The surface to be bound on this isochorismatase-like domain-containing protein is mostly loops and short stretches of helix, rich in proline, glycine and glutamine. It poses a chemical problem: how does a helical minibinder cover small nonpolar patches while also satisfying the polar groups between them?

The target sequence: MPSSPAQRPALLIVDMQVGLFHGPQQPFEGQRVLDNINQLIHRARQAGAPVIAVRHTGPQGSPIAAGSPSWQLLAQLQLTDADHRIDKSRPNCFVGTGLAEHLKARQIDELVIAGMKTQYCIDSTCRAAMDLGFAAVLAEDAHTCMDTPSLPAQAIIDHHNVTLNGAFARCLKTAEIGF

The starting binder, 94 residues long: HHYNAELEDEAEELARAILREADDDVENDALYRWLMGQLIIFLSLLKDLRRVSDSDDDSSDDMARRLRRQVREHRRQIREAFRQWRRERAEERQ

This is the structural model for those sequences.
Amino acid sequence: MPSSPAQRPALLIVDMQVGLFHGPQQPFEGQRVLDNINQLIHRARQAGAPVIAVRHTGPQGSPIAAGSPSWQLLAQLQLTDADHRIDKSRPNCFVGTGLAEHLKARQIDELVIAGMKTQYCIDSTCRAAMDLGFAAVLAEDAHTCMDTPSLPAQAIIDHHNVTLNGAFARCLKTAEIGF
Amino acid sequence: HHYNAELEDEAEELARAILREADDDVENDALYRWLMGQLIIFLSLLKDLRRVSDSDDDSSDDMARRLRRQVREHRRQIREAFRQWRRERAEERQ
């Protein structure tokens, strides 16, 4: 199946925040995922595709409460001030954020999705994108999560890449993704 | 240039100060556990700053500046919370 030519894609970076990335539990292969995300940012920039960064806002007193130092996006993300930033309080990046309206206003019809966490915000957002009429491309080596009591992070990531592929998104390696 | 050894020294002093005031019951102290979690994050950011500062890449200069700002903001938050924790424990000794 060829990529979707004539699509107008954007890059969506989900929850790459200090308090999630550097928390007591380390994300699986976090640095490699960050490097892959920066490759995607570079390619999106070169092609003139919009880059959108999402921050999850936790309740007051949590490490990722709005305005806290740990709520901030990782400084290593190669974003500019021109890149769009949205804040959310639910796993689904479309809920309460104006994201769908922002994309439609710019005639964007495809999202390349990367970030964390695989079984929460990544999963929820991939499924929602398809239901809202956007094509979703999941960068299969640019999302991550932590071990859980029942499953190691790698198993969760591999499971989601298989489960989401075809039914909800196209799962591609970072190296295969163009804008 | 971008790395600041003073920040590492401050992180070590802050960790030692918190540990000196810890007693047997701190494991049930929610503010103490929060402080230790924030200290872990702070040390992780310093490790990132050291790694970025060792790079000769031009993009590393901007990254190091942003990261240093985050380190300083995090340090301020931890210091404020530590002062509050010390005050609360001092009041409990009465």

Every structure and binding effect here is a computational prediction, and none has been measured. At the start, the binder's second helix lies against target Val18 and His22, while its third runs along target Pro69 to Gln76. Each round mutates the working design, the best so far, and is compared with it.

## Round 1

Should p.Ser44Asn/p.Gln77His go into the binder? Yes; the pair is predicted to boost binding. Binder Ser44 only rests against target His22, whereas the longer Asn also hydrogen-bonds to its backbone, a plausible source of the gain. His77 keeps Gln's contact with target Pro69, and binder Ile40 now meets target Pro24. Both mutations enter the working design.

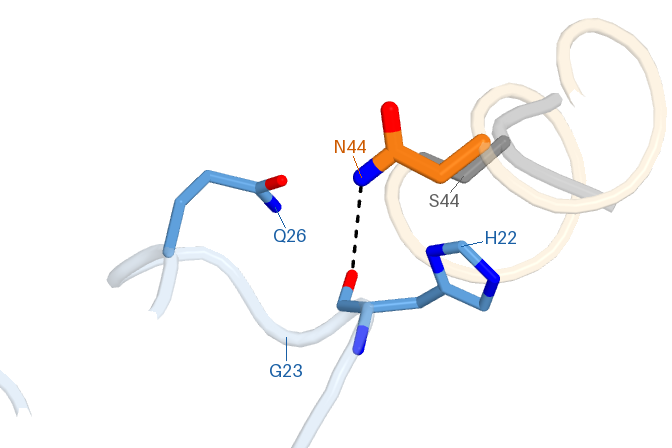
p.Ser44Asn near target His22, Gly23 and Gln26, with the old side chain gray, the new one orange and target residues blue. Each close-up shows one of several predicted models, with close polar atoms joined by dashes; the text goes by what most predictions agree on, which may be fewer bonds.

## Round 2

Is p.Ile41Val/p.Glu73Ala/p.His74Leu a good idea or a bad one? A good one; predicted affinity rises. Binder Ile41 touches only target His22, but the smaller Val also reaches Val18 and Gly19. Ala73 sits closer against target Pro69 than Glu did, and Leu74 stays on that proline while giving up His's hydrogen bond to target Ser70. Nonpolar side chains probably suit the proline ring. All three carry forward.

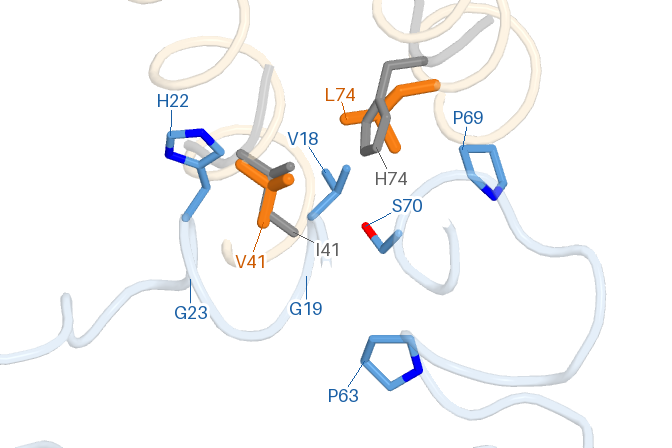
p.Ile41Val/p.His74Leu with target Val18, His22, Pro69 and Ser70.

## Round 3

Is binding lower or higher after p.Asn44Ser/p.Leu45Phe/p.Asp48Gln? Far lower, by prediction, with no reliable bound arrangement. The set removes binder Asn44's backbone bond, enlarges Leu45 against target Val18 and His22, and alters Asp48, which bonds to target His22 and Gln76. Disturbing three neighbors of one histidine may be too much.

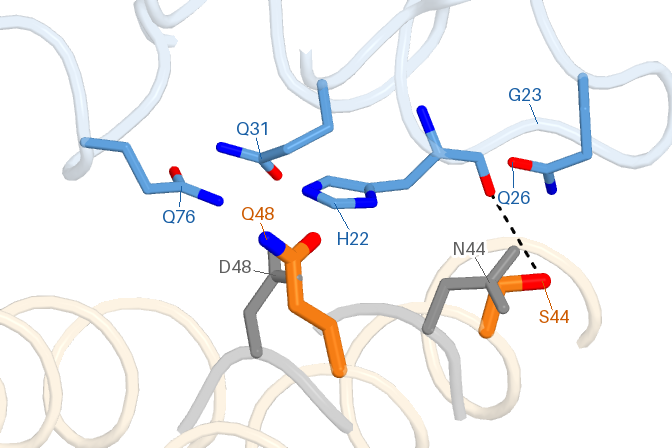
p.Asp48Gln/p.Asn44Ser with target His22, Gly23 and Gln76.

## Round 4

Should p.Trp34Tyr/p.Gly37Phe/p.Asp48Ala join the design? Yes; modelled binding improves. Binder Gly37 hardly reaches target Pro24, while Phe spans Gly19, Pro24 and Pro63, plausibly filling empty space with a ring suited to prolines. Tyr34 trades Trp's bond to the target Gly61 backbone for contact along Gly61, Ser62 and Pro63.

Ala48 gives up both of Asp's hydrogen bonds, but binder Gln38 and Arg66 gain bonds to the backbone of target Pro63 and Leu77, respectively. All three mutations stay, though their shares of the gain are unknown.

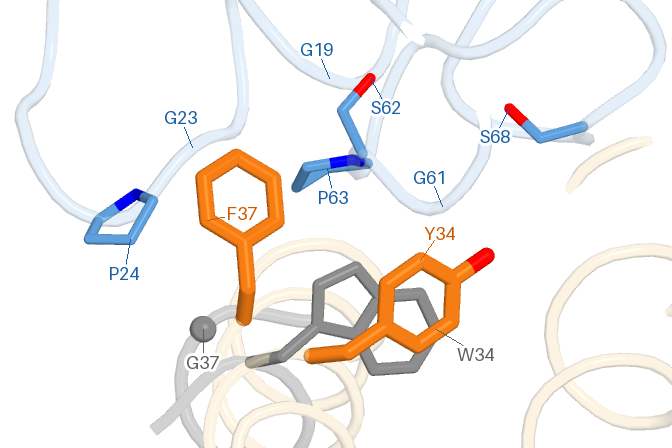
p.Trp34Tyr/p.Gly37Phe with target Gly19, Pro24, Gly61, Ser62 and Pro63.

## Round 5

Does p.Ile40Ala/p.Asp58Ala/p.Met63Val help or hurt? Neither, really; predicted binding holds steady. Binder Ala40 still touches target Pro24, Val63 still touches target Gln76, and position 58 has no lasting contact either way. Smaller side chains seem sufficient here, but the working design stays as it is.

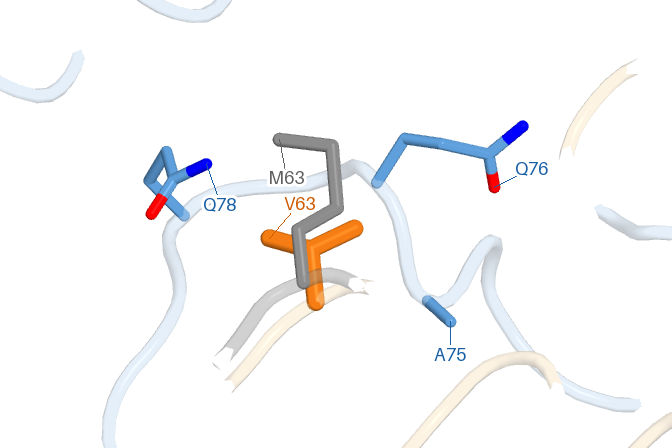
p.Met63Val beside target Ala75, Gln76 and Gln78.

## Round 6

Is binding weaker or stronger with p.Phe37Tyr/p.Leu45Tyr? Weaker, in the prediction. Binder Tyr37 keeps both of Phe's prolines and hydrogen-bonds to the target Gly19 backbone. Tyr45 keeps Leu's partners, reaches target Leu74, and bonds to Ala75 and Gln76. These added contacts do not explain the loss, though burying hydroxyls may cost more than their bonds repay.

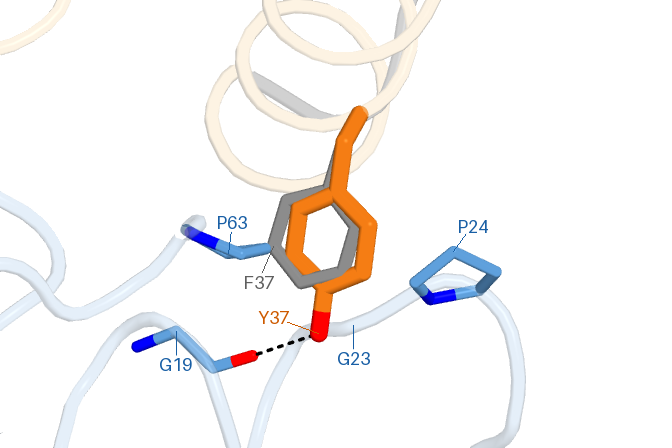
p.Phe37Tyr among target Gly19, Gly23, Pro24 and Pro63.

## Round 7

Should p.Tyr34Trp/p.Gln38Tyr/p.Arg51Glu be adopted? No; the set is expected to undermine binding. Binder Trp34 covers the same loop as Tyr. However, Tyr38 merely leans on target Pro63, losing Gln's bonds to that backbone and to Ser70, and Glu51 loses Arg's bond to target Gln31. The missing hydrogen bonds are the likelier cause.

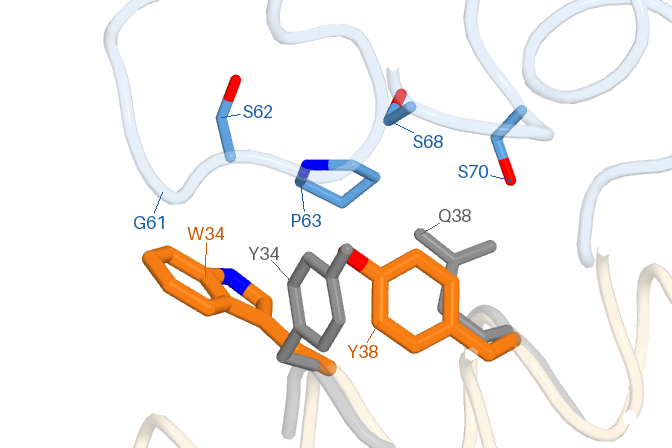
p.Tyr34Trp/p.Gln38Tyr with target Gly61, Ser62, Pro63 and Ser70.

## Round 8

What about p.Ile40Ala/p.Ala81Leu, good or bad for binding? Neither; computed binding is about the same. As in round 5, binder Ala40 retains Ile's contact with target Pro24, while position 81 stays off the interface. The working design is unchanged.

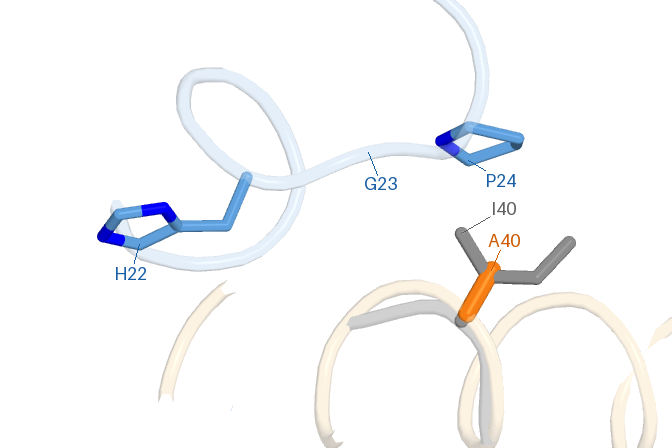
p.Ile40Ala beside target His22, Gly23 and Pro24.

## Round 9

Does affinity fall or rise after p.Phe37Trp/p.Val41Leu/p.Arg51Pro? It is predicted to fall sharply. Binder Trp37 loses target Gly19, Leu41 shifts from target Val18 to Gly19, and Pro51 drops the bond to target Gln31. Binder Tyr34 and Gln38 also lose hold of target Pro63. The bulkier residues may pry the helix away, and proline may distort it.

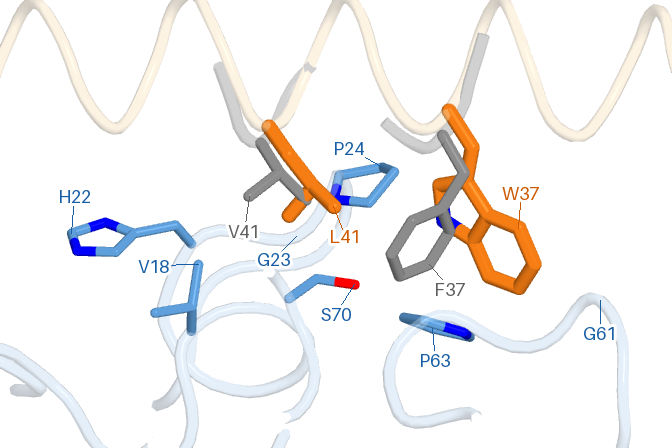
p.Phe37Trp/p.Val41Leu with target Val18, His22, Pro24 and Pro63.

## Round 10

Does p.Phe37Met/p.Arg66Leu/p.His77Trp belong in the design? No; modelled binding weakens. Binder Met37 keeps only target Pro24 from Phe's broad footprint. Leu66 cannot make Arg's bonds to the backbone of target Ala75 and Leu77. Trp77 adds target Ser68 to its Pro69 contact, apparently too little to compensate.

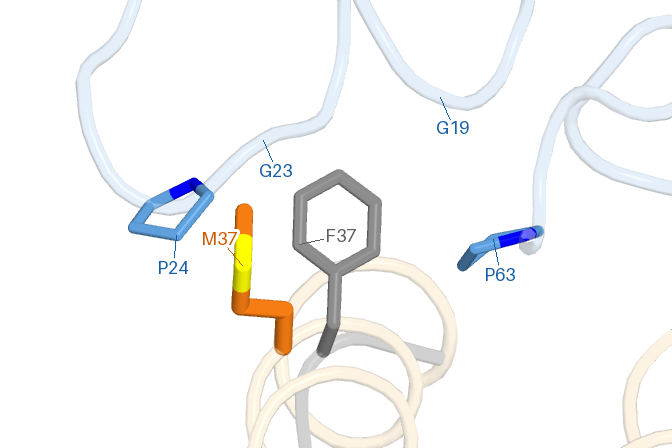
p.Phe37Met with target Gly19, Pro24 and Pro63.

## Round 11

Is p.Gln38Thr/p.Gln70Leu/p.Ala73Val good or bad for binding? Bad; predicted affinity drops steeply. Binder Thr38 loses Gln's bonds to target Pro63 and Ser70, probably for lack of reach. Leu70 cannot bond to the backbone of target Leu73 and Ala75 as Gln does, and only grazes Val18. Val73, like Ala in the working design, just brushes target Pro69.

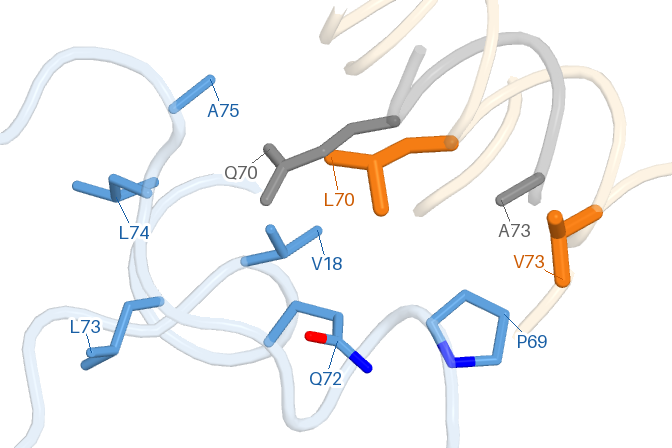
p.Gln70Leu/p.Ala73Val with target Val18, Pro69, Leu73 and Ala75.

## Round 12

Is binding lower or higher after p.Tyr34Lys/p.Met63Gln/p.Arg66His? Lower, as computed. Binder Lys34 bonds to the target Gly61 backbone but covers less of the loop than Tyr. Gln63 keeps Met's contact with target Gln76. His66 still touches target Ala75 but lacks Arg's backbone bonds, perhaps because it is too short.

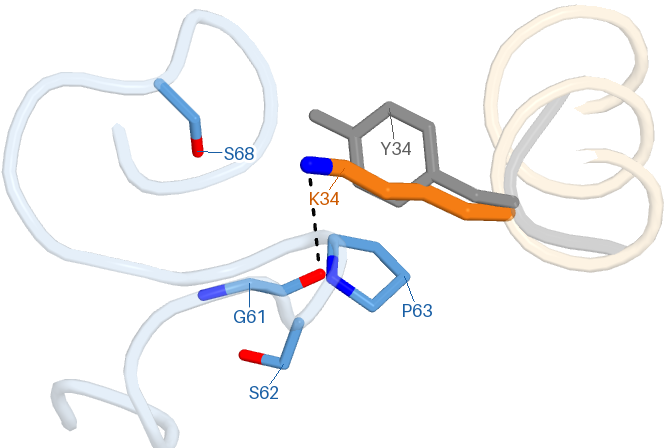
p.Tyr34Lys beside target Gly61, Ser62 and Pro63.

## Round 13

Should p.Tyr34His/p.Val41Leu/p.Arg66Tyr go in? No; predicted binding is much weaker, and no dependable pose emerges. The binder gives up Tyr34 on the target Gly61 loop, Val41 against target Val18 and His22, and Arg66's backbone bonds. Leu41 also features in round 9's large loss, which makes it a suspect without proving the case.

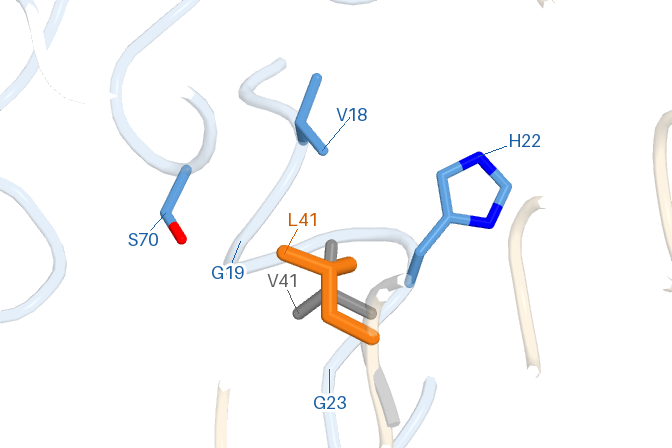
p.Val41Leu near target Val18, Gly19 and His22.

## Round 14

Does p.Gln38Ser/p.Val41Ser/p.Leu67Tyr help or hurt? It hurts greatly, in the model. Binder Ser38 loses Gln's hydrogen bonds, and Ser41 leaves target Val18 and only skims His22 and Gly23. Tyr67 keeps Leu's contacts and adds a bond to target Gln76. The serines seem too small for their jobs.

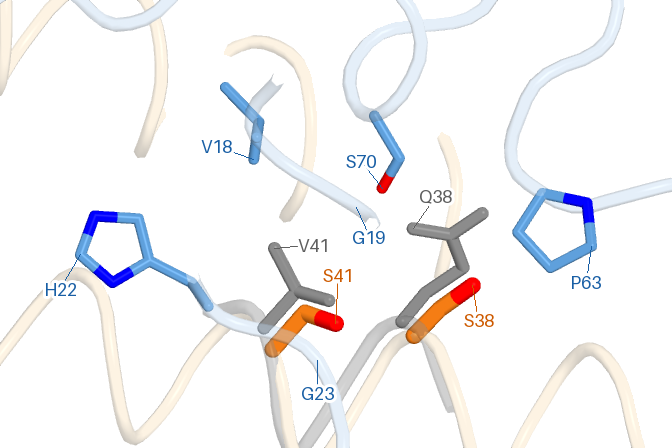
p.Val41Ser/p.Gln38Ser with target Val18, His22, Pro63 and Ser70.

## Round 15

Is binding weaker or stronger with p.Ile40Asn/p.Val41Gln/p.Gln70Val? Far weaker by prediction, with no trustworthy complex to inspect. Polar amides replace the binder's nonpolar contacts with target Pro24, Val18 and His22, while Val70 has no side-chain group to bond to target Leu73 and Ala75. The chemistry looks mismatched in both directions.

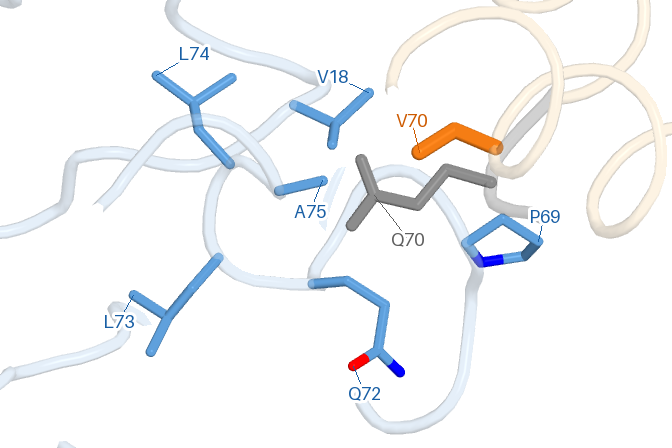
p.Gln70Val near target Val18, Leu73 and Ala75.

## Round 16

Should p.Ile40Val/p.Ala73Tyr be included? It is optional; predicted binding seems unaffected. Binder Val40 still meets target Pro24. Tyr73 goes well beyond Ala's light touch, lying against target Pro69 and Gln72 and bonding to the Gly67 backbone. Binder Val41 loses target Val18, which may offset that. Neither mutation is kept.

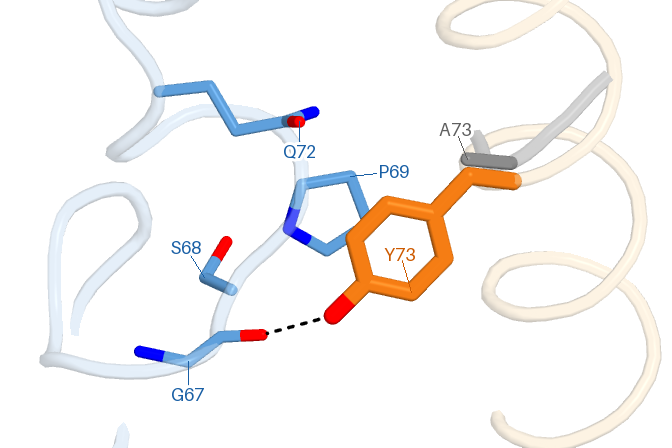
p.Ala73Tyr with target Gly67, Pro69 and Gln72.

## Round 17

Is p.Tyr34Asp/p.Val41Tyr/p.Asn44Thr a good idea or a bad one? A bad one; computed binding falls heavily, leaving no credible pose. Binder Asp34 swaps a ring on the target Gly61 loop for a charge, Tyr41 may crowd target Val18 and His22, and Thr44 removes the amide that bonds to the backbone of target His22 and Gly23. Any of them could be responsible.

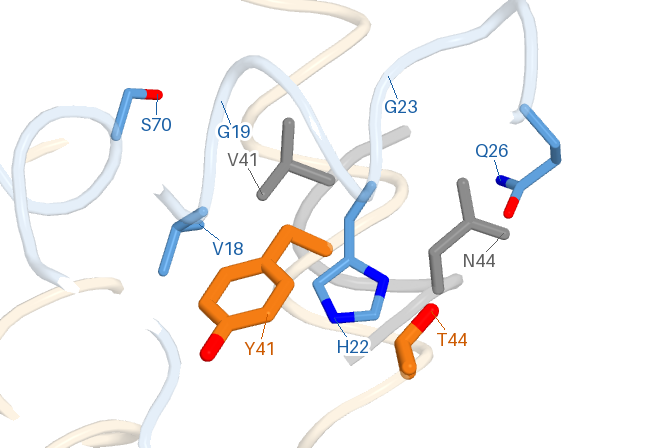
p.Val41Tyr/p.Asn44Thr with target Val18, His22 and Gly23.

## What this target wants

The best design is the one from round 4, which combines the mutations of rounds 1, 2 and 4. It is predicted to bind far better than the start, with a confidently modelled interface.

Its sequence: HHYNAELEDEAEELARAILREADDDVENDALYRYLMFQLIVFLNLLKALRRVSDSDDDSSDDMARRLRRQVRALRRHIREAFRQWRRERAEERQ

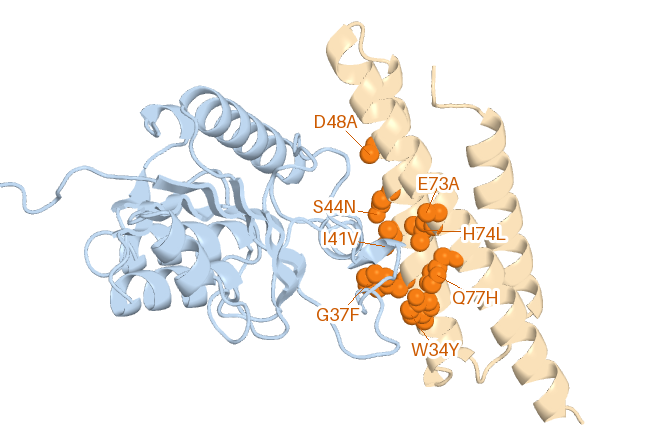
The final complex, with the target pale blue, the binder pale orange and side chains that differ from the start as orange spheres.

Because the mutations come in groups, preferences at single positions are inferences. The predictions favor rings against the target's glycines and prolines: binder Tyr34 along Gly61 to Pro63, and Phe37 across Gly19, Pro24 and Pro63. They favor modest nonpolar side chains nearby, with binder Val41 and Leu45 against target Val18 and His22, and binder Leu74, alongside His77, over target Pro69.

They also favor polar side chains that reach the target's exposed backbone: binder Gln38 to Pro63, Asn44 to His22 and Gly23, Arg66 to Ala75 and Leu77, and Gln70 to Leu73 and Ala75. Binder Arg51 adds a bond to target Gln31, while binder positions 40, 63 and 73 look tolerant.

The changes to avoid, by these predictions, are replacing those backbone-binding residues, moving to a bulkier or polar side chain at binder position 41, and exchanging Phe37 for Tyr, Trp or Met. Extra contacts alone do not ensure better predicted binding.